The target is a thioredoxin family protein from Alistipes.

Target sequence: MTIEINESNIETFLKDNKPLVIDFGAEWCGPCRTLAPVIEGLAAEYEGRINVGTCDAEDNNALATRYTIRNVPTLLFIRGGEVVERHVGMSSVETLRGKFDALLQ

Starting minibinder sequence: NEIEEAWKDLLKSFEFIEEMIAEGESVMDMEFSLRLLKRQLKKFKKVVKKNGAKITKEQEKVIKKMEKIIKELEEEIEEEERR

Structure prediction before any mutation:
């Protein structure tokens, strides 16, 4: 299951031993809605190994600024509190699964 | 202070737009950043009013640039949508 990430809780997940994937989106964003079920499926597939969250970039402007989110959807792949991979726009489940597997390496 | 923080946030959002233009980004890919700039401009004006303050002359010059670019980008998006 995905977690709602916001300014108040993100630090908890950045400090966690598990990697973190954040799906930045917005309510008006059609591609974000199309990506959501893919991200939910991957969250279930990697449960216990990778924390997967969603973040509304318009409601969390400070986080959007902090991570240089200039477009949505944008996925951040974070390990050890540091962004190790960034993906902007739509992607296939196959490509995303590869990125999730890379986080565990 | 609250005004200074809102001004910094606004300038950062404008910087995103300036960078994307310099990089040759399609106007259709700039929608989120444009929305962010507009929201931050509205927030800054609210914070200034809330505190009984005035926007400085230097800030007004920058805001006029922001408003011009917002108008130009919105017109470009509308033109692309008509194609």
């Amino acid at each position: 299951m995905t977690i709602e990430i916001n300014e108040s809780n993100i630090e908890t997940f950045l400090k966690d031993n598990k990697p973190l994937v954040i799906d930045f989106g917005a309510e008006w964003c059609g591609p974000c809605r199309t990506l959501a079920p893919v991200i939910e499926g991957l969250a279930a597939e990697y449960e216990g190994r990778i924390n997967v969250g969603t973040c509304d970039a318009e409601d969390n402007n400070a986080l959007a600024t902090r991570y240089t989110i200039r477009n949505v959807p944008t996925l951040l792949f974070i390990r050890g509190g540091e962004v190790v991979e960034r993906h902007v726009g739509m992607s296939s489940v196959e490509t995303l699964r590869g990125k999730f597997d890379a986080l565990l390496q | 202070n609250e005004i200074e923080e809102a001004w910094k946030d606004l300038l950062k959002s404008f910087e995103f737009i300036e960078e994307m233009i310099a990089e040759g980004e399609s106007v259709m890919d700039m929608e989120f950043s444009l929305r962010l700039l507009k929201r931050q401009l509205k927030k800054f004006k609210k914070v200034v009013k809330k505190n009984g303050a005035k926007i400085t002359k230097e800030q007004e010059k920058v805001i006029k640039k922001m408003e011009k670019i917002i108008k130009e980008l919105e017109e470009e998006i509308e033109e692309e949508e008509r194609r």

All structures and effects on binding described here come from computational predictions of the interface, not from measurements.

The first mutant carries M20F, at a methionine in binder helix 1 that rests against target R70. The swap is predicted to impair binding, and the starting design remains the current lead. The mutant has no reliable bound model, but a rigid ring may fit beside the arginine less easily than a flexible methionine.

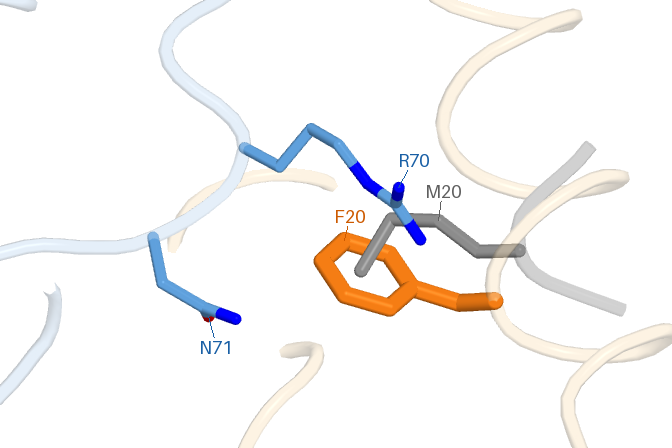
M20F is shown near target R70 and N71, with the old side chain in gray, the new one in orange and target residues in blue. The close-ups each come from a single predicted structure, whose polar contacts are dashed; the discussion ignores those that don't recur across predictions.

N1S changes the binder's N-terminal loop residue, which has no consistent contact with the target. Predicted affinity is essentially unchanged, and the swap is not kept. Serine makes no steady contact either, as expected of a position outside the interface.

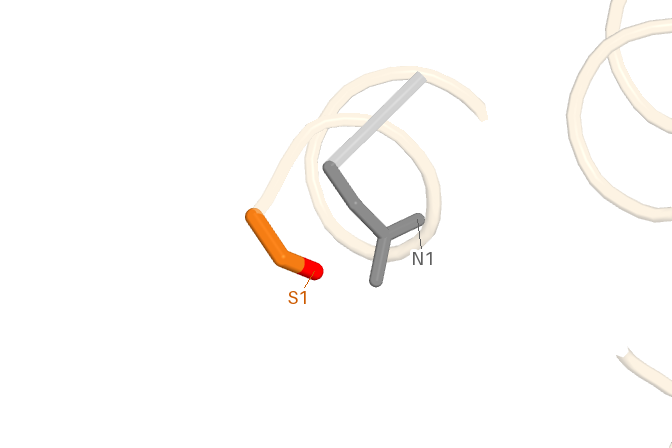
N1S is shown, with no target residue near enough to draw.

F32I/S33D/L36I alters binder helix 2. F32 lies against target W28, A57, E58, A64 and I69 through V72, while S33 hydrogen-bonds to the backbone of target R70 and L36 touches target N61. Predicted affinity falls, and the swaps are dropped. The binding mode is uncertain, so no single swap can be blamed, although isoleucine would probably cover less of the broad patch under the phenyl ring.

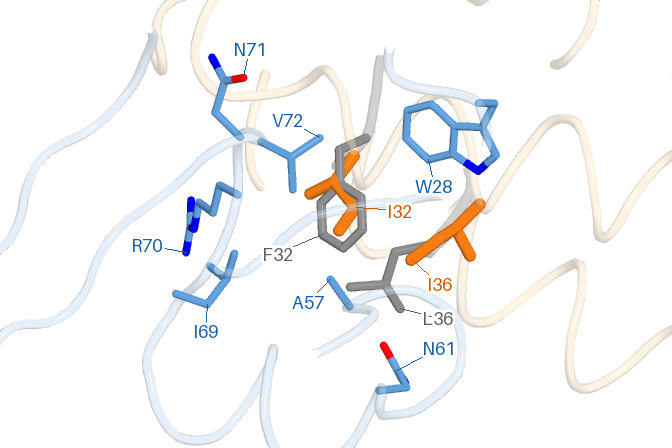
F32I and L36I are shown with target W28, A57, N61 and I69 through V72.

F16M/Q40N/K43T spans two binder helices. In helix 1, F16 contacts target T65, T68 and R70; in helix 2, Q40 only grazes target N61 and K43 has no regular partner. Predicted affinity rises sharply, and this mutant becomes the current lead. M16 retains the contacts with target T68 and R70, N40 hydrogen-bonds to target T65, and T43 stays unengaged. Binder D9 now touches target T65, and binder K12 bonds to the backbone of target T65 and R66, while binder E31 and F32 lose target W28 and E58, respectively. A slimmer residue at position 16 may let polar groups settle around target T65, but the individual swaps are not separated here.

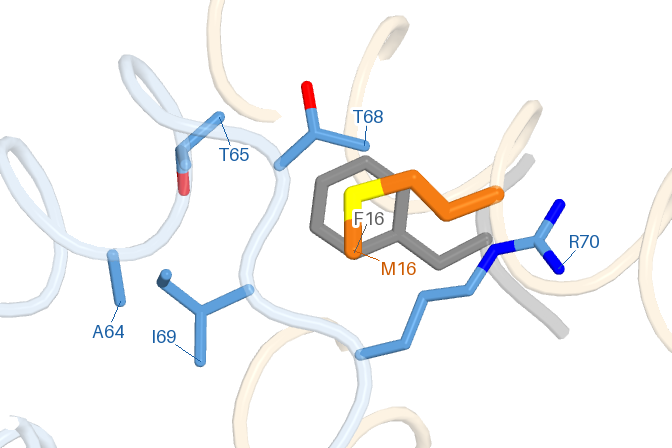
F16M is shown with target A64, T65, T68, I69 and R70.

E19P/E23I/F32L replaces two glutamates in binder helix 1, both salt-bridged to target R70, along with the ring lying against target W28, A57 and I69 through V72. The combination is predicted to impair binding severely and is set aside. No dependable complex emerges. Lost charge pairing, a proline within a helix and a smaller side chain at position 32 are all plausible causes.

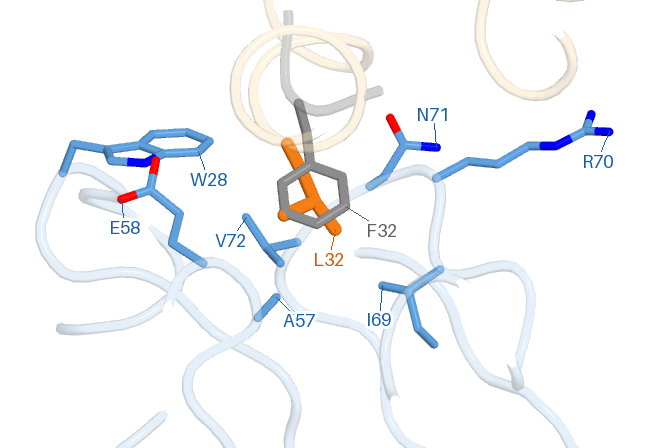
F32L is shown with target W28, A57, E58 and I69 through V72.

N40D changes the binder helix 2 asparagine that hydrogen-bonds to target T65. Predicted affinity falls steeply, so N40 stays. The mutant cannot be placed on the target with confidence. Aspartate has nearly the same shape as asparagine, which suggests that the site needs the amide's hydrogen-bond donor or tolerates a negative charge poorly.

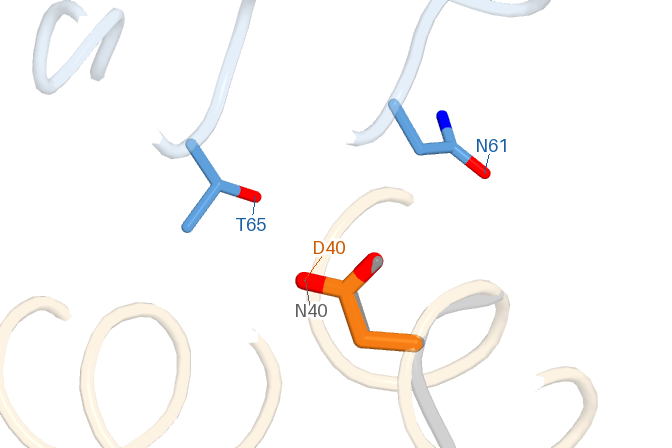
N40D is laid onto the current lead's pose, beside target N61 and T65.

In M16W/R35I/R39H, the binder's outgoing methionine touches target T68 and R70, and its R35 leans on target W28. Binder R39, also in helix 2, contacts target N61 and holds target E58 through a salt bridge and a backbone hydrogen bond. A large fall in predicted affinity leaves the current lead in place. The new contacts are unresolved, but removing both arginines probably weakens the attraction to the acidic E58, while tryptophan adds bulk at position 16.

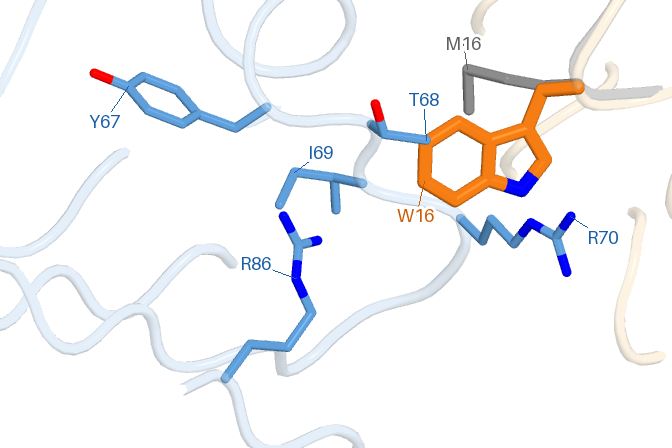
M16W is laid onto the current lead's pose, near target Y67, T68, I69, R70 and R86.

M16Y/R35Y/L36Y puts tyrosines where binder M16 meets target T68 and R70, R35 meets target W28, and L36 meets target N61 and A64. Together they are predicted to impair binding greatly, and none is retained. Three large rings may crowd the binding face, though there is no trustworthy pose to confirm this.

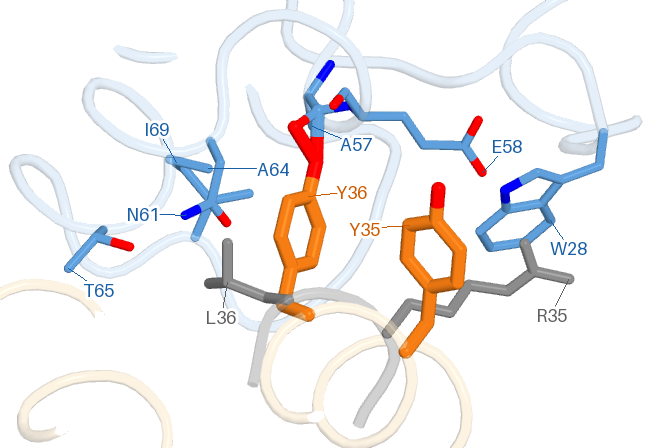
L36Y and R35Y are shown with target W28, A57, E58, N61, A64, T65 and I69.

F32W enlarges the binder ring that sits among target W28, A57 and I69 through V72. Predicted affinity falls markedly, and phenylalanine is kept. The tryptophan preserves most of that packing, reaches target E58 and hydrogen-bonds to the backbone of target I69, which binder M16 now touches as well. These contacts do not explain the loss; the larger ring may simply fit with more strain.

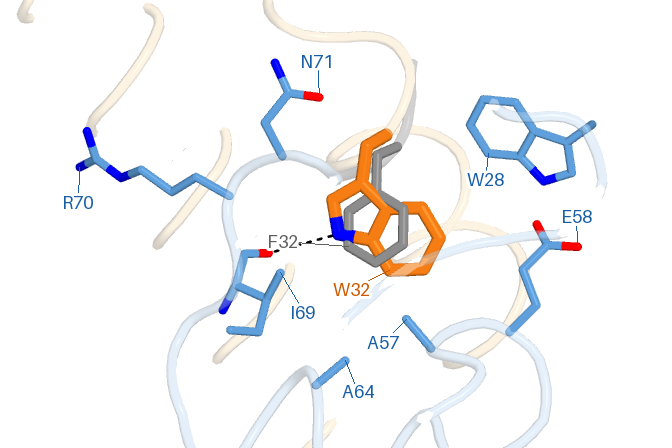
F32W is shown with target W28, A57, E58, A64, I69, R70 and N71.

M16W, now on its own, replaces the binder methionine beside target T68 and R70. It is predicted to impair binding strongly and is not adopted. W16 spreads onto target T65 and I69 as well, and binder E31 regains target W28. However, binder D9 and K12 both lose their hold on target T65, including the lysine's hydrogen bond to its backbone. The indole seems to gain contact at its neighbors' expense, consistent with those polar contacts being less developed when phenylalanine occupies this position.

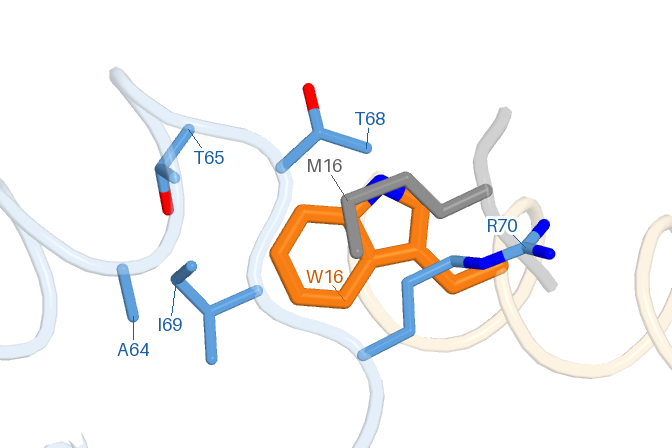
M16W is shown with target A64, T65, T68, I69 and R70.

M16D puts a short, acidic side chain at the same binder position, in place of the packing against target T68 and R70. Predicted affinity falls far below that of the current lead, which keeps M16. The aspartate only brushes those residues. Binder K12 gives up its bonds to the backbone of target T65 and R66, instead resting on R66 and bonding to target T68. Position 16 appears to need nonpolar reach, which a negative charge near the arginine does not replace.

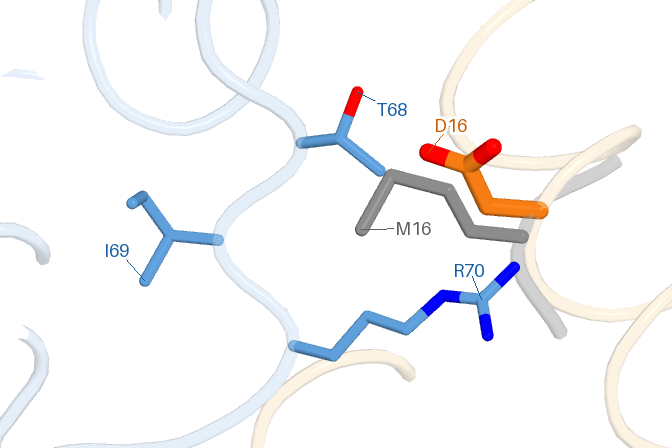
M16D is shown with target T68, I69 and R70.

M20Y changes the other binder methionine that lies against target R70. The swap is predicted to impair binding substantially and is discarded. As with phenylalanine, no reliable bound arrangement results, and the two mutants together suggest that aromatic rings suit this position poorly.

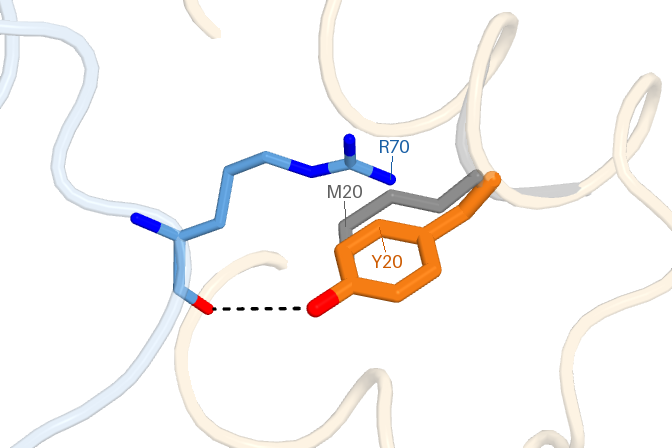
M20Y is shown beside target R70.

R39K exchanges one basic residue for another where the binder's arginine touches target E58 and N61, forming a salt bridge and a backbone hydrogen bond with E58. The swap is predicted to improve binding greatly, and the mutant becomes the current lead. K39 keeps the backbone bond and the contact with N61 but not the salt bridge. Binder N40 and T43 both gain hydrogen bonds to target N61, and binder K12 gains one to target T68. The narrower lysine tip may let helix 2 settle closer to N61, with the added bonds outweighing the lost ion pair.

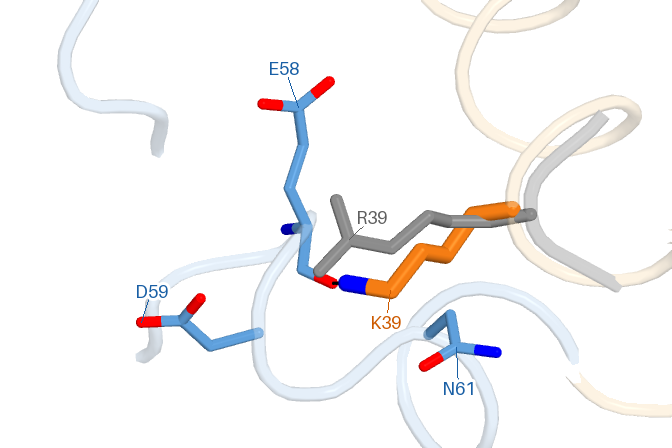
R39K is shown with target E58, D59 and N61.

K12H/M16L/S33M replaces the binder lysine bonded to target T65, R66 and T68, the methionine against target T68 and R70, and the serine bonded to the R70 backbone. Predicted affinity falls heavily, and the current lead stands. With the pose uncertain, the cause cannot be assigned. Histidine probably lacks the lysine's reach, and methionine cannot reproduce the serine's hydroxyl bond.

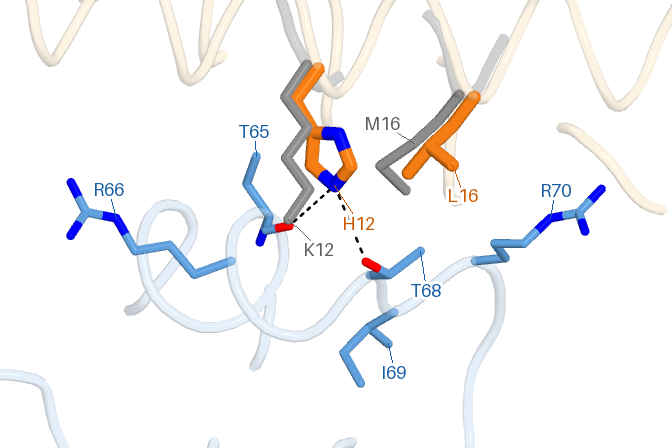
K12H and M16L are shown with target T65, R66, T68, I69 and R70.

D9N neutralizes an aspartate in binder helix 1 that touches target T65. Predicted affinity holds about level, and D9 is retained. N9 makes only glancing contact with target A62 and T65, and binder K12 loses its bond to target T68. Neither that bond nor the charge at position 9 seems essential.

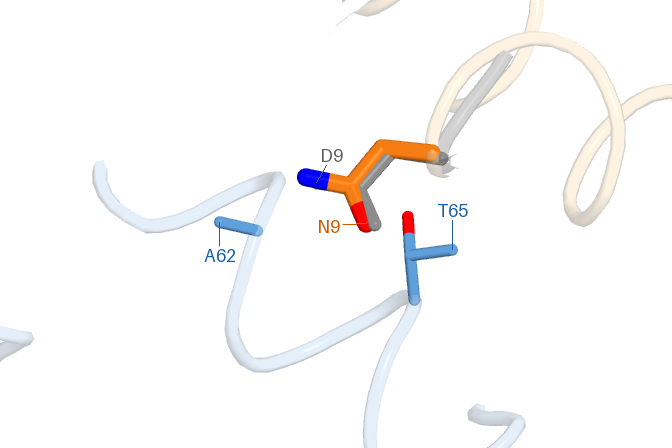
D9N is shown with target A62 and T65.

N51H alters a residue farther along binder helix 2 that has no persistent target contact. The swap has no appreciable effect on predicted binding and is not carried forward. Histidine finds no steady partner either, which likely explains the neutral result.

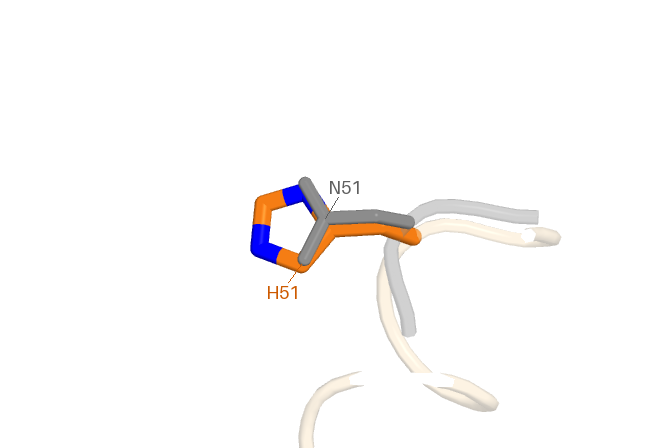
N51H is shown, with no target residue within drawing range.

S33P replaces the binder helix 2 serine that hydrogen-bonds to the backbone of target R70. Predicted affinity falls, and serine stays. Proline still touches R70 but cannot donate the bond. Binder D9 shifts from target T65 to A62, and binder K12 loses its bonds to target T68 and the T65 backbone. The missing hydroxyl, perhaps with some distortion of the helix, may alter how the whole binder sits.

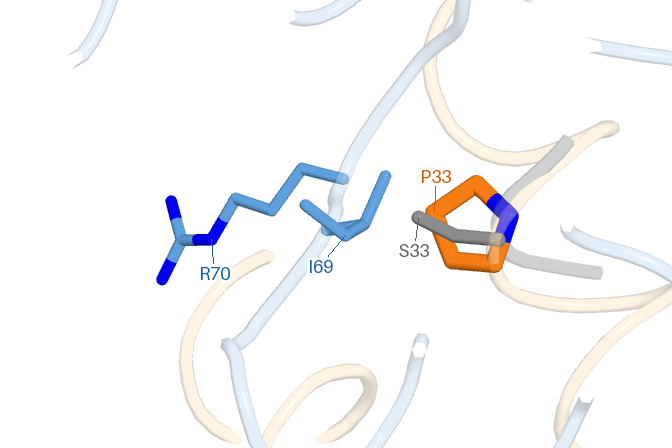
S33P is shown with target I69 and R70.

The best design overall carries F16M/R39K/Q40N/K43T. Its interface is modelled with confidence, and its predicted affinity is far above that of the starting design.

Final sequence: NEIEEAWKDLLKSFEMIEEMIAEGESVMDMEFSLRLLKKNLKTFKKVVKKNGAKITKEQEKVIKKMEKIIKELEEEIEEEERR

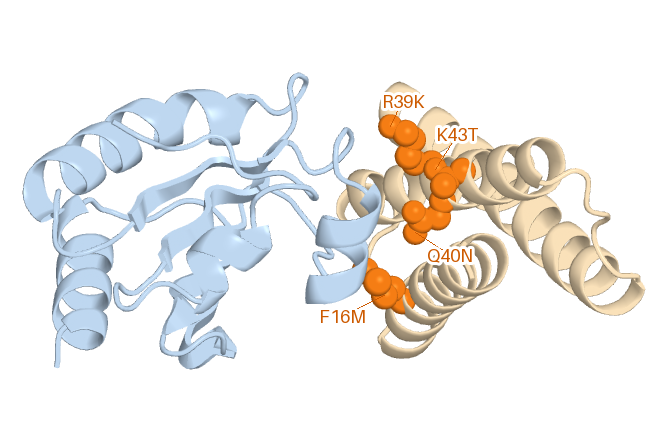
The whole final complex is shown with the target in pale blue, the binder in pale orange and the side chains that differ from the start as orange spheres.

Against this target, the predictions favor closely fitted nonpolar side chains bordered by hydrogen bonds. On binder helix 2, phenylalanine at position 32 covers target W28, A57 and the I69 to V72 loop, while serine at 33 bonds to the backbone of target R70. Binder R35 pairs with target E58 and rests on W28, and binder L36 meets target N61 and A64. Lysine is preferred to arginine at 39, and a neutral amide to an acid at 40; with binder T43, these form a polar network with target E58, N61 and T65.

On binder helix 1, the favored arrangement has flexible methionines at 16 and 20 against target R70, a glutamate at 23 to pair with its charge, and a lysine at 12 reaching the backbone of target T65 and R66. Support for binder K12, E23, R35 and L36 is less direct, since they are changed only in combination. Binder positions 1, 9 and 51 tolerate the swaps tried. The predictions argue against aromatic rings at 20, tryptophan at 16 or 32, aspartate at 16 or 40, and proline at 33. A larger side chain can touch more of this target and still lower predicted affinity.